Side-chain replacements in a minibinder against a Shewanella polymer-forming cytoskeletal protein

Target sequence: MFSAKQSNRNLSFIAQSCQVTGKLSFSGDMLIAGTVEGDLITDGNIVIEVGGSVTGNIYAKDVTVSGKVCGEAHCHKIIITHTGYFEGDIRSDKMEVAQDGQFLGQRHLPQEKPIENDKVVSL

Starting binder sequence: SDPDIDFIFDNNLYDVTLDDDGEVTIDAPEASEDERREMIRQLRRFLRFYFPGIRRFRFRFRPRR

Structure prediction before any mutation:
Amino acid sequence: MFSAKQSNRNLSFIAQSCQVTGKLSFSGDMLIAGTVEGDLITDGNIVIEVGGSVTGNIYAKDVTVSGKVCGEAHCHKIIITHTGYFEGDIRSDKMEVAQDGQFLGQRHLPQEKPIENDKVVSL
Amino acid sequence: SDPDIDFIFDNNLYDVTLDDDGEVTIDAPEASEDERREMIRQLRRFLRFYFPGIRRFRFRFRPRR
Repeated sequence: MFSAKQSNRNLSFIAQSCQVTGKLSFSGDMLIAGTVEGDLITDGNIVIEVGGSVTGNIYAKDVTVSGKVCGEAHCHKIIITHTGYFEGDIRSDKMEVAQDGQFLGQRHLPQEKPIENDKVVSL
Repeated sequence: SDPDIDFIFDNNLYDVTLDDDGEVTIDAPEASEDERREMIRQLRRFLRFYFPGIRRFRFRFRPRR
């Protein structure tokens, strides 16, 4: 009988008023309501809530900033919402900054080119 | 079969599970009444964010050994 099918959905929640220093490496999605100093590493999505704060390096798939980030983000897509503040360097394929969202720093595209002229012309 | 939730509260790591019926089990048997209330408040917000289809959550704390 094969009825013991288990869900391997991993979620991580850093609660409000937490202050964590070091390396947080989890799988799945993370919600940051507290303060993190150091590295946040996951294969999933990270949301920094209003009141949440991260200083350091973020490695994730998609990142949503509604709180404060100072440092670096390495991701596929980053959204800085209307309450969000990001200062530092962003390396992402996509970026959105909502009205009143704040980004101070540099954004780098990972080898993305605006148009690839497929000119297969050889004579 | 249920989500594994890593819950970091007051700089401690707690295991939290949510079953299909909306029952939430918190592995924090030493938590005070004030800590339990605050854990529930924060976890309810977190769970509503990730599981908006579940209308009600019921919270349990693992008994002390």

The site lies near the N-terminus of the target, a polymer-forming cytoskeletal protein from Shewanella. The binder's first strand pairs with the target's backbone from R9 to A15, while its first helix covers target L11, F13, L31 and V47 and makes polar contacts with Q16 and E49. All structures and binding outcomes here come from computation, not experiment. Each mutant is built from the current lead, initially the starting binder, and compared with it.

Mutant 1. Prediction: replacing F with R at position 9, R with Y at position 45 and Y with K at position 50 of the binder greatly weakens binding. Binder R9 lies against target C18, whereas F9 covers A15. Binder Y45 meets target F13 and Q16 and trades the salt bridge with E49 for a hydrogen bond. Binder K50 pairs with target D29 and keeps L11 but gives up L31. Exchanging two aromatic rings for charged chains may leave hydrophobic surface poorly covered, although no single replacement can be blamed. The lead is unchanged.

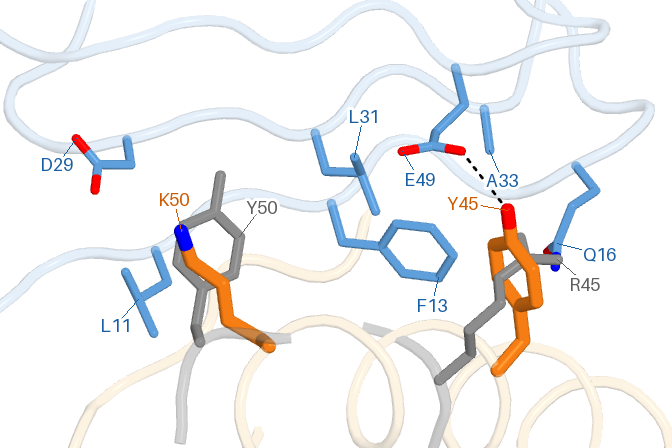
Y to K at position 50 and R to Y at position 45 near target L11, F13, D29 and E49, with old side chains gray, new ones orange and target residues blue. Dashes in these pictures mark polar contacts in a single prediction; the text follows the consensus of the predictions, so the two can differ.

Mutant 2. With I to F at position 8, modelled affinity appears higher than that of the current lead. This binder strand residue keeps its backbone hydrogen bonds to target F13 and A15 and its contact with I14, and the ring now also touches F13. Phenylalanine probably fits this hydrophobic surface better than the β-branched isoleucine. The mutant becomes the current lead.

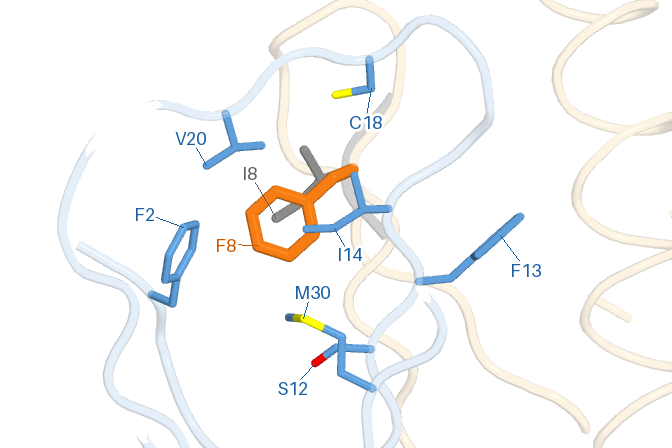
I to F at position 8, beside target F13, I14 and V20.

Mutant 3. In short, F to Y at position 46 is predicted to give much worse binding. From the binder helix, F46 rests on target L11, F13 and L31. Tyrosine loses L11 and reaches toward A33 and E49, and the binder shifts on the target. Binder R45 loses its salt bridge, and binder F49 leaves target L31 and V47. The patch seems to need a close nonpolar fit, which the added hydroxyl upsets. F46 is retained.

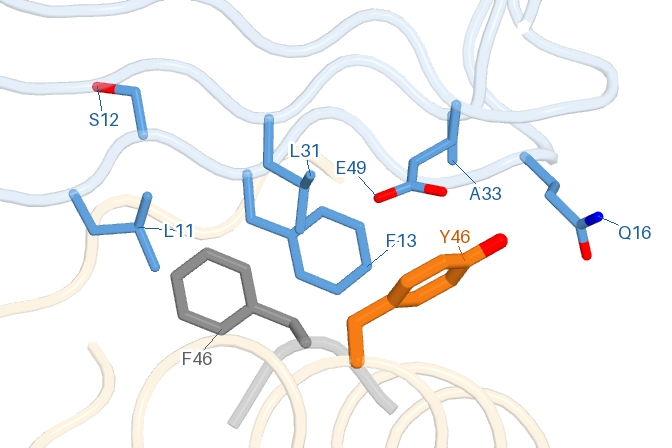
F to Y at position 46, among target L11, F13, L31 and E49.

Mutant 4. The model indicates that F to L at position 9 weakens the interface substantially. Both side chains lie against target A15 at the end of the paired strand, and binder F8 even gains a contact with target F26. The contacts do not explain the loss, and the lead keeps F9.

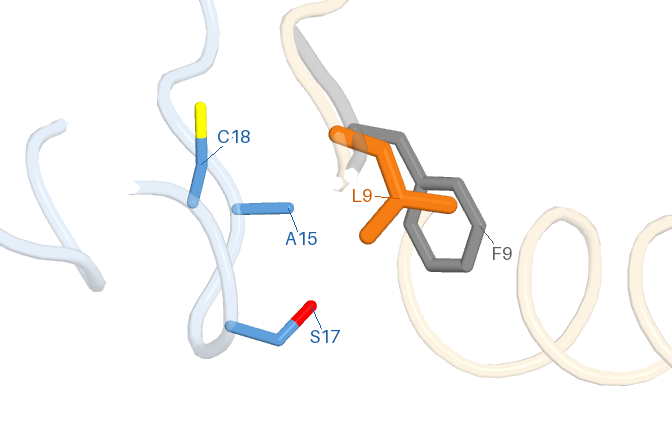
F to L at position 9, near target A15, S17 and C18.

Mutant 5. Incorporating L to W at position 13, Q to Y at position 42 and Y to F at position 50 is expected to reduce affinity sharply. The mutant cannot be placed reliably on the target, so its contacts are unknown. In the lead, binder L13 makes no consistent contact, and binder Y50 covers target L11, D29 and L31. Binder Q42 lies across target F13, A15 and Q16 and hydrogen-bonds to the Q16 backbone, an arrangement that a bulky ring might disrupt. The three effects cannot be separated, and none of the replacements is kept.

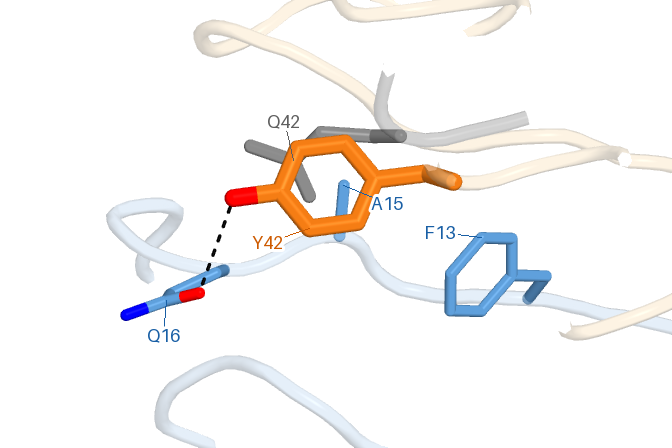
Q to Y at position 42, with target F13, A15 and Q16.

Mutant 6. Prediction: D to A at position 6 of the binder weakens binding. Alanine preserves the backbone hydrogen bonds to target L11 and F13 and still touches S12, while binder F8 gains target F26 and binder F49 loses L31. These changes give no clear cause, though a methyl group may be a poorer neighbor for the S12 hydroxyl than a polar side chain. The lead stands.

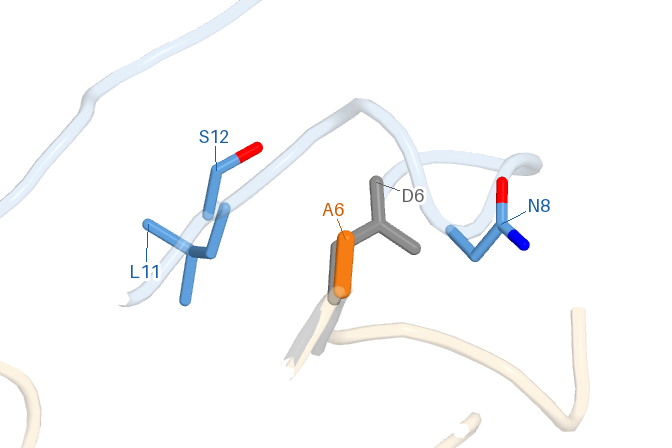
D to A at position 6, near target L11 and S12.

Mutant 7. With D to V at position 4, I to A at position 5 and D to E at position 6, computed affinity appears far lower than that of the current lead. Binder V4 only grazes target R9 and L11, and the backbone hydrogen bonding between D4 and L11 is gone. Binder A5 still touches target L11, while binder E6 keeps its backbone pairing but leaves S12. The paired strand may be fraying at this end, though the responsible replacement is not isolated. All three are discarded.

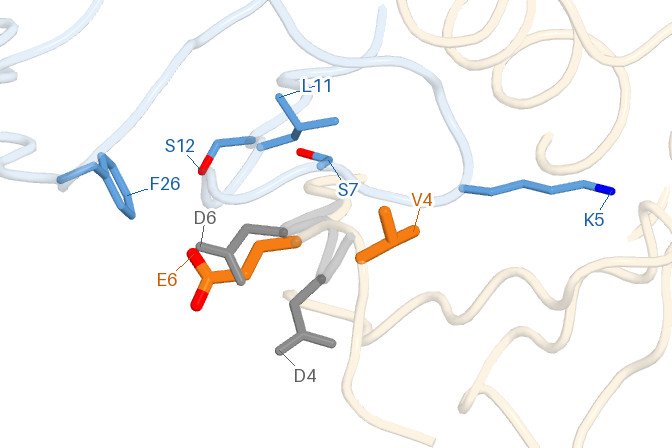
D to E at position 6 and D to V at position 4, near target S7, L11 and S12.

Mutant 8. In brief, F to I at position 8, D to E at position 27 and F to L at position 46 together are predicted to give much worse binding. Binder I8 loses its side-chain contact with target F13, and binder L46 holds F13 and L31 but not L11. Position 27, in a binder loop, stays clear of the target. Reversing the gain of mutant 2 probably contributes, as may the smaller side chain at position 46. The lead is unchanged.

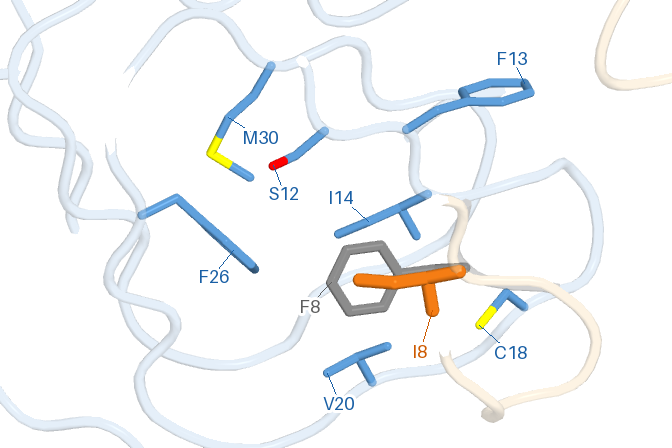
F to I at position 8, beside target F13, I14 and F26.

Mutant 9. According to the model, D to N at position 6, N to G at position 11 and N to R at position 12 together strengthen the interface. Binder N6 keeps the strand pairing, hydrogen-bonds to target S12 and reaches F26. Binder G11 gives up a hydrogen bond to the backbone of target Q19 and only brushes C18, while binder R12 makes no lasting contact. Nearby, binder D4 adds backbone pairing with target R9, and binder F8 extends to L24 and F26. A neutral amide may sit more comfortably than a carboxylate between serine and an aromatic ring, but the credit belongs to the set. All three replacements enter the current lead.

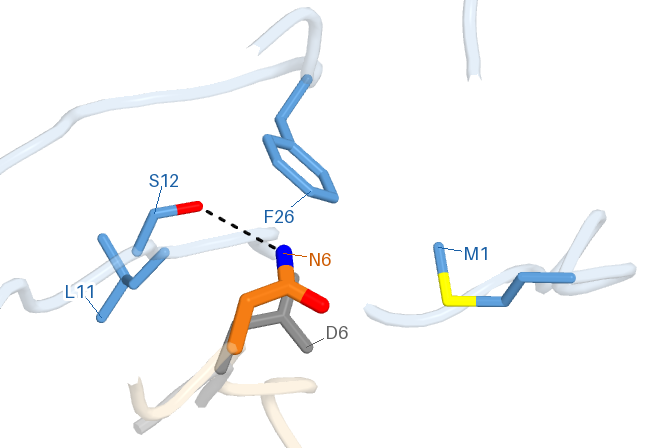
D to N at position 6, with target L11, S12 and F26.

Mutant 10. Introducing P to T at position 3 is expected to raise affinity. Proline at the start of the binder strand makes only marginal contact with target R9, whereas threonine rests against both R9 and L11. Binder D2 gains backbone pairing with target R9 and binder D4 a hydrogen bond to N8, although binder I5 eases away from L11. Threonine favors extended conformations and restores the backbone NH that proline lacks, which plausibly lets the pairing run further. The mutant becomes the current lead.

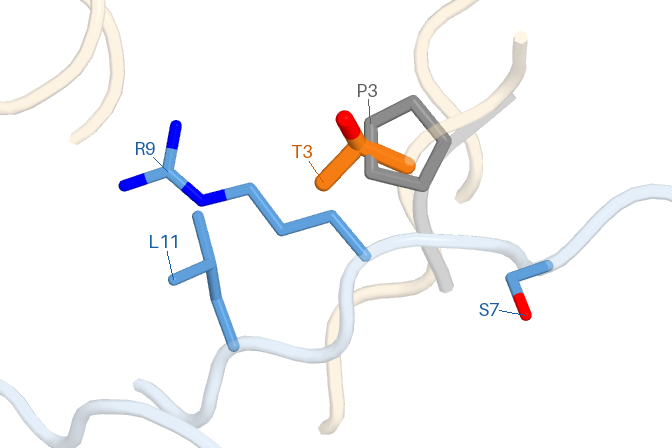
P to T at position 3, near target S7, R9 and L11.

Mutant 11. Prediction: L to I at position 13 of the binder leaves binding about as it is. Leucine, in the binder's second strand, has no consistent target contact, and isoleucine only skims target F26. A conservative exchange at the margin seems to matter little, and L13 stays.

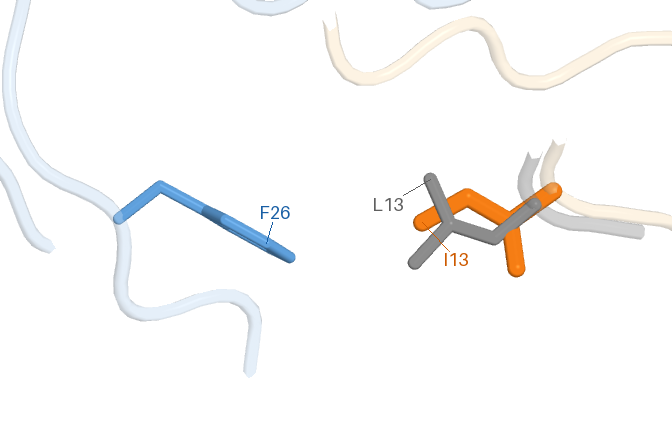
L to I at position 13, near target F26.

Mutant 12. With F to I at position 46, predicted affinity appears lower than that of the current lead. Isoleucine keeps target F13 and L31 but loses L11, as tyrosine and leucine do at this position. Binder T3 and Y50 also lose target L11, and binder F49 loses V47, though binder I5 regains L11. Of the residues tried, phenylalanine alone seems to span the patch and seat its neighbors, and it is retained.

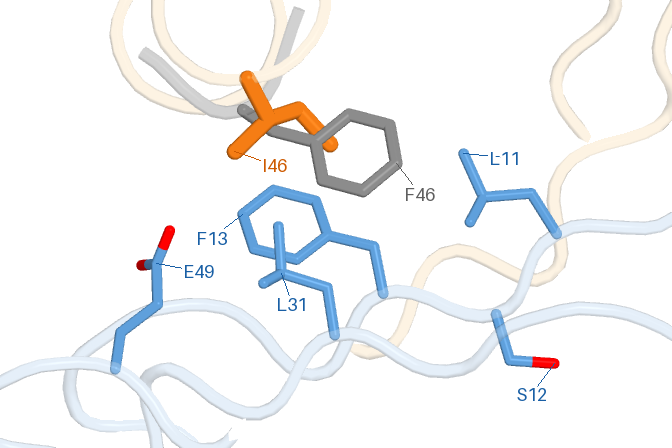
F to I at position 46, among target L11, F13 and L31.

Mutant 13. In short, S to A at position 1 is predicted to make no real difference to binding. The binder's terminal residue brushes target Q6 as serine and S7 as alanine, so its hydroxyl probably contributes little. The lead keeps S1.

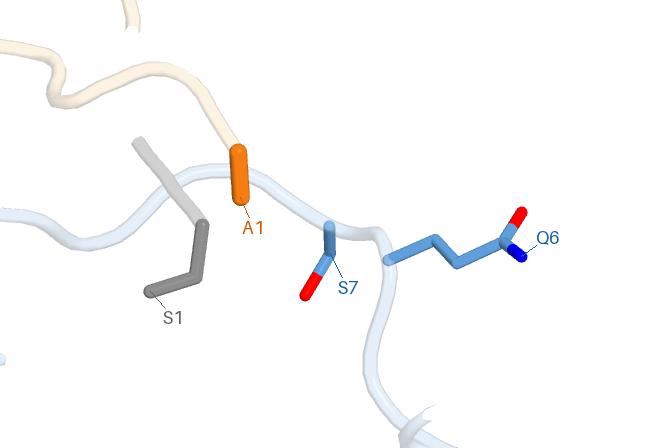
S to A at position 1, near target Q6 and S7.

Mutant 14. The model indicates that D to I at position 2 leaves the interface about as strong as before. Isoleucine in this binder loop forfeits the backbone pairing with target R9 and only grazes N8 and R9, and binder D4 loses its hydrogen bond to N8. These outermost bonds appear dispensable, perhaps because water competes for them. D2 stays.

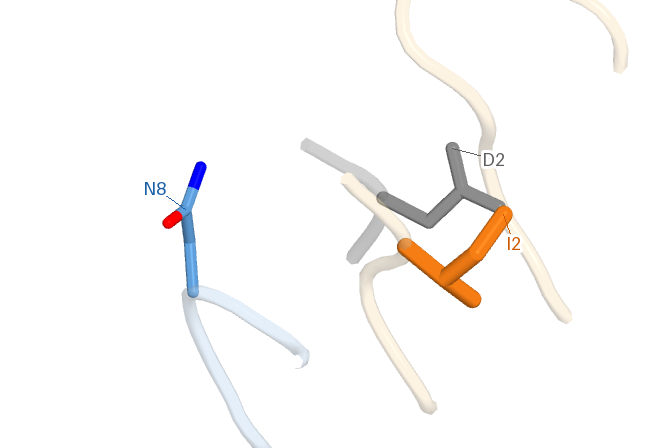
D to I at position 2, near target N8.

Mutant 15. Incorporating R to K at position 45 is not expected to alter affinity appreciably. Arginine on the binder helix forms a salt bridge with target E49, whereas lysine lacks it and makes only slight contact with Q16. The ion pair therefore seems to add little. The lead keeps R45.

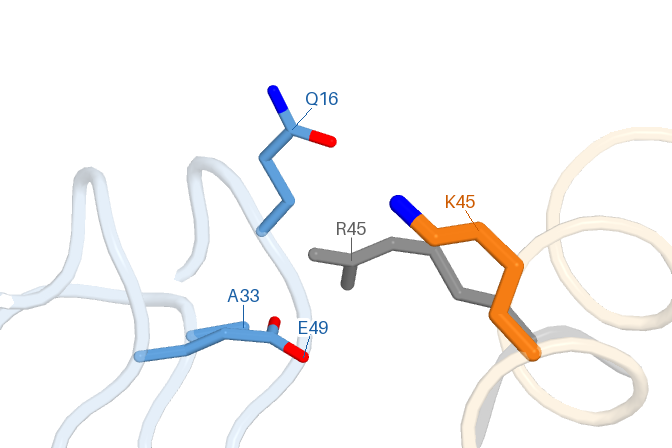
R to K at position 45, with target Q16, A33 and E49.

Mutant 16. Prediction: I to K at position 5 of the binder greatly weakens binding. Lysine lies against target L11, which isoleucine only brushes in the lead. Binder T3 loses target R9 and L11, and binder D2 loses its backbone pairing. New contacts from binder F7, L43 and F46 to target A15, F13 and I14, respectively, do not compensate. A charged group beside the hydrophobic patch may unsettle the start of the strand. I5 is retained.

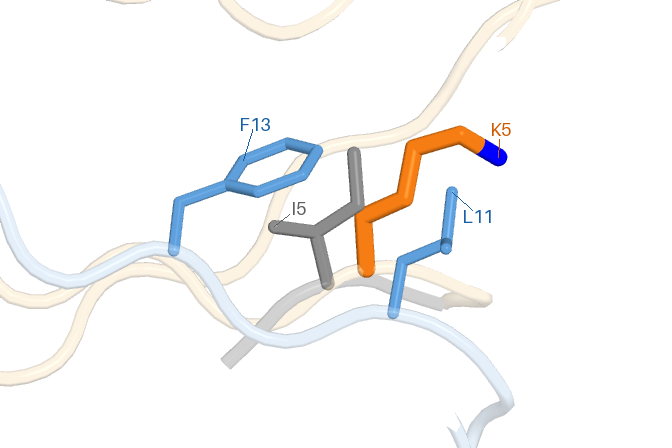
I to K at position 5, beside target L11 and F13.

Mutant 17. With F to L at position 8, modelled affinity appears about the same as that of the current lead. Binder L8 keeps the backbone pairing and touches target I14 and F26, but loses the side-chain contacts with F13, V20 and L24. An aromatic ring is thus apparently not essential, and the earlier disadvantage of isoleucine may reflect its shape more than the missing F13 contact. F8 stays.

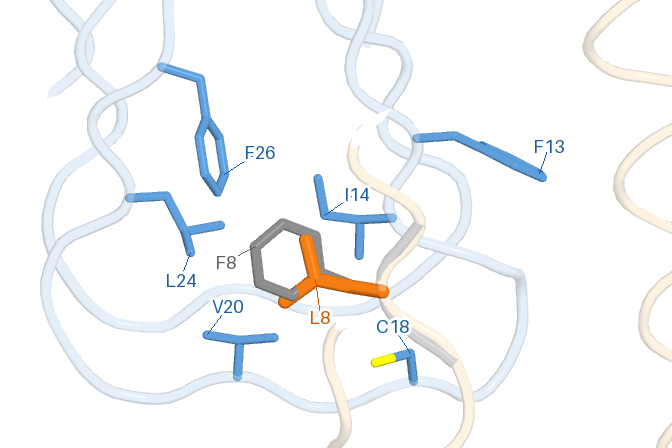
F to L at position 8, among target F13, I14, V20, L24 and F26.

The best design overall is mutant 10, which has a confidently modelled interface and is predicted to bind far better than the starting binder. It carries P to T at position 3, D to N at position 6, I to F at position 8, N to G at position 11 and N to R at position 12.

Final binder sequence: SDTDINFFFDGRLYDVTLDDDGEVTIDAPEASEDERREMIRQLRRFLRFYFPGIRRFRFRFRPRR

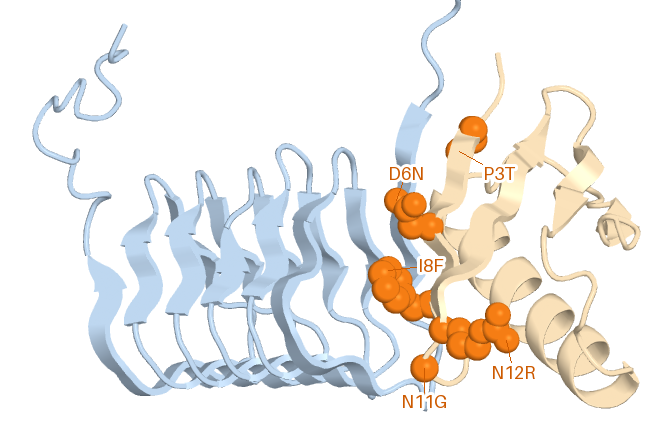
The whole final complex, with the target pale blue, the binder pale orange and side chains that differ from the start as orange spheres.

For this target, the predictions favor a binder strand paired with the backbone from R9 to A15, backed by a helix that covers L11, F13 and L31. Along the binder strand, they prefer threonine to proline at position 3 and hydrophobic isoleucine to lysine at position 5. Position 6 appears to suit a short polar residue facing target S12, with asparagine supported only as part of a set. Position 8 favors phenylalanine or leucine against target I14 and F26, and position 9 favors phenylalanine over A15.

On the binder helix, the clearest predicted preference is phenylalanine at position 46, where both an added hydroxyl and a smaller aliphatic chain are best avoided. Binder D4, Q42 and Y50 also carry the interface and are prudent to keep, though they are changed only in combinations, and binder F49 covers target L31 and V47 but is untested. Positions 1, 2, 13 and 45 tolerate the single replacements tried. Overall, the predictions favor preserving central strand pairing and a close hydrophobic fit over securing peripheral hydrogen bonds or salt bridges.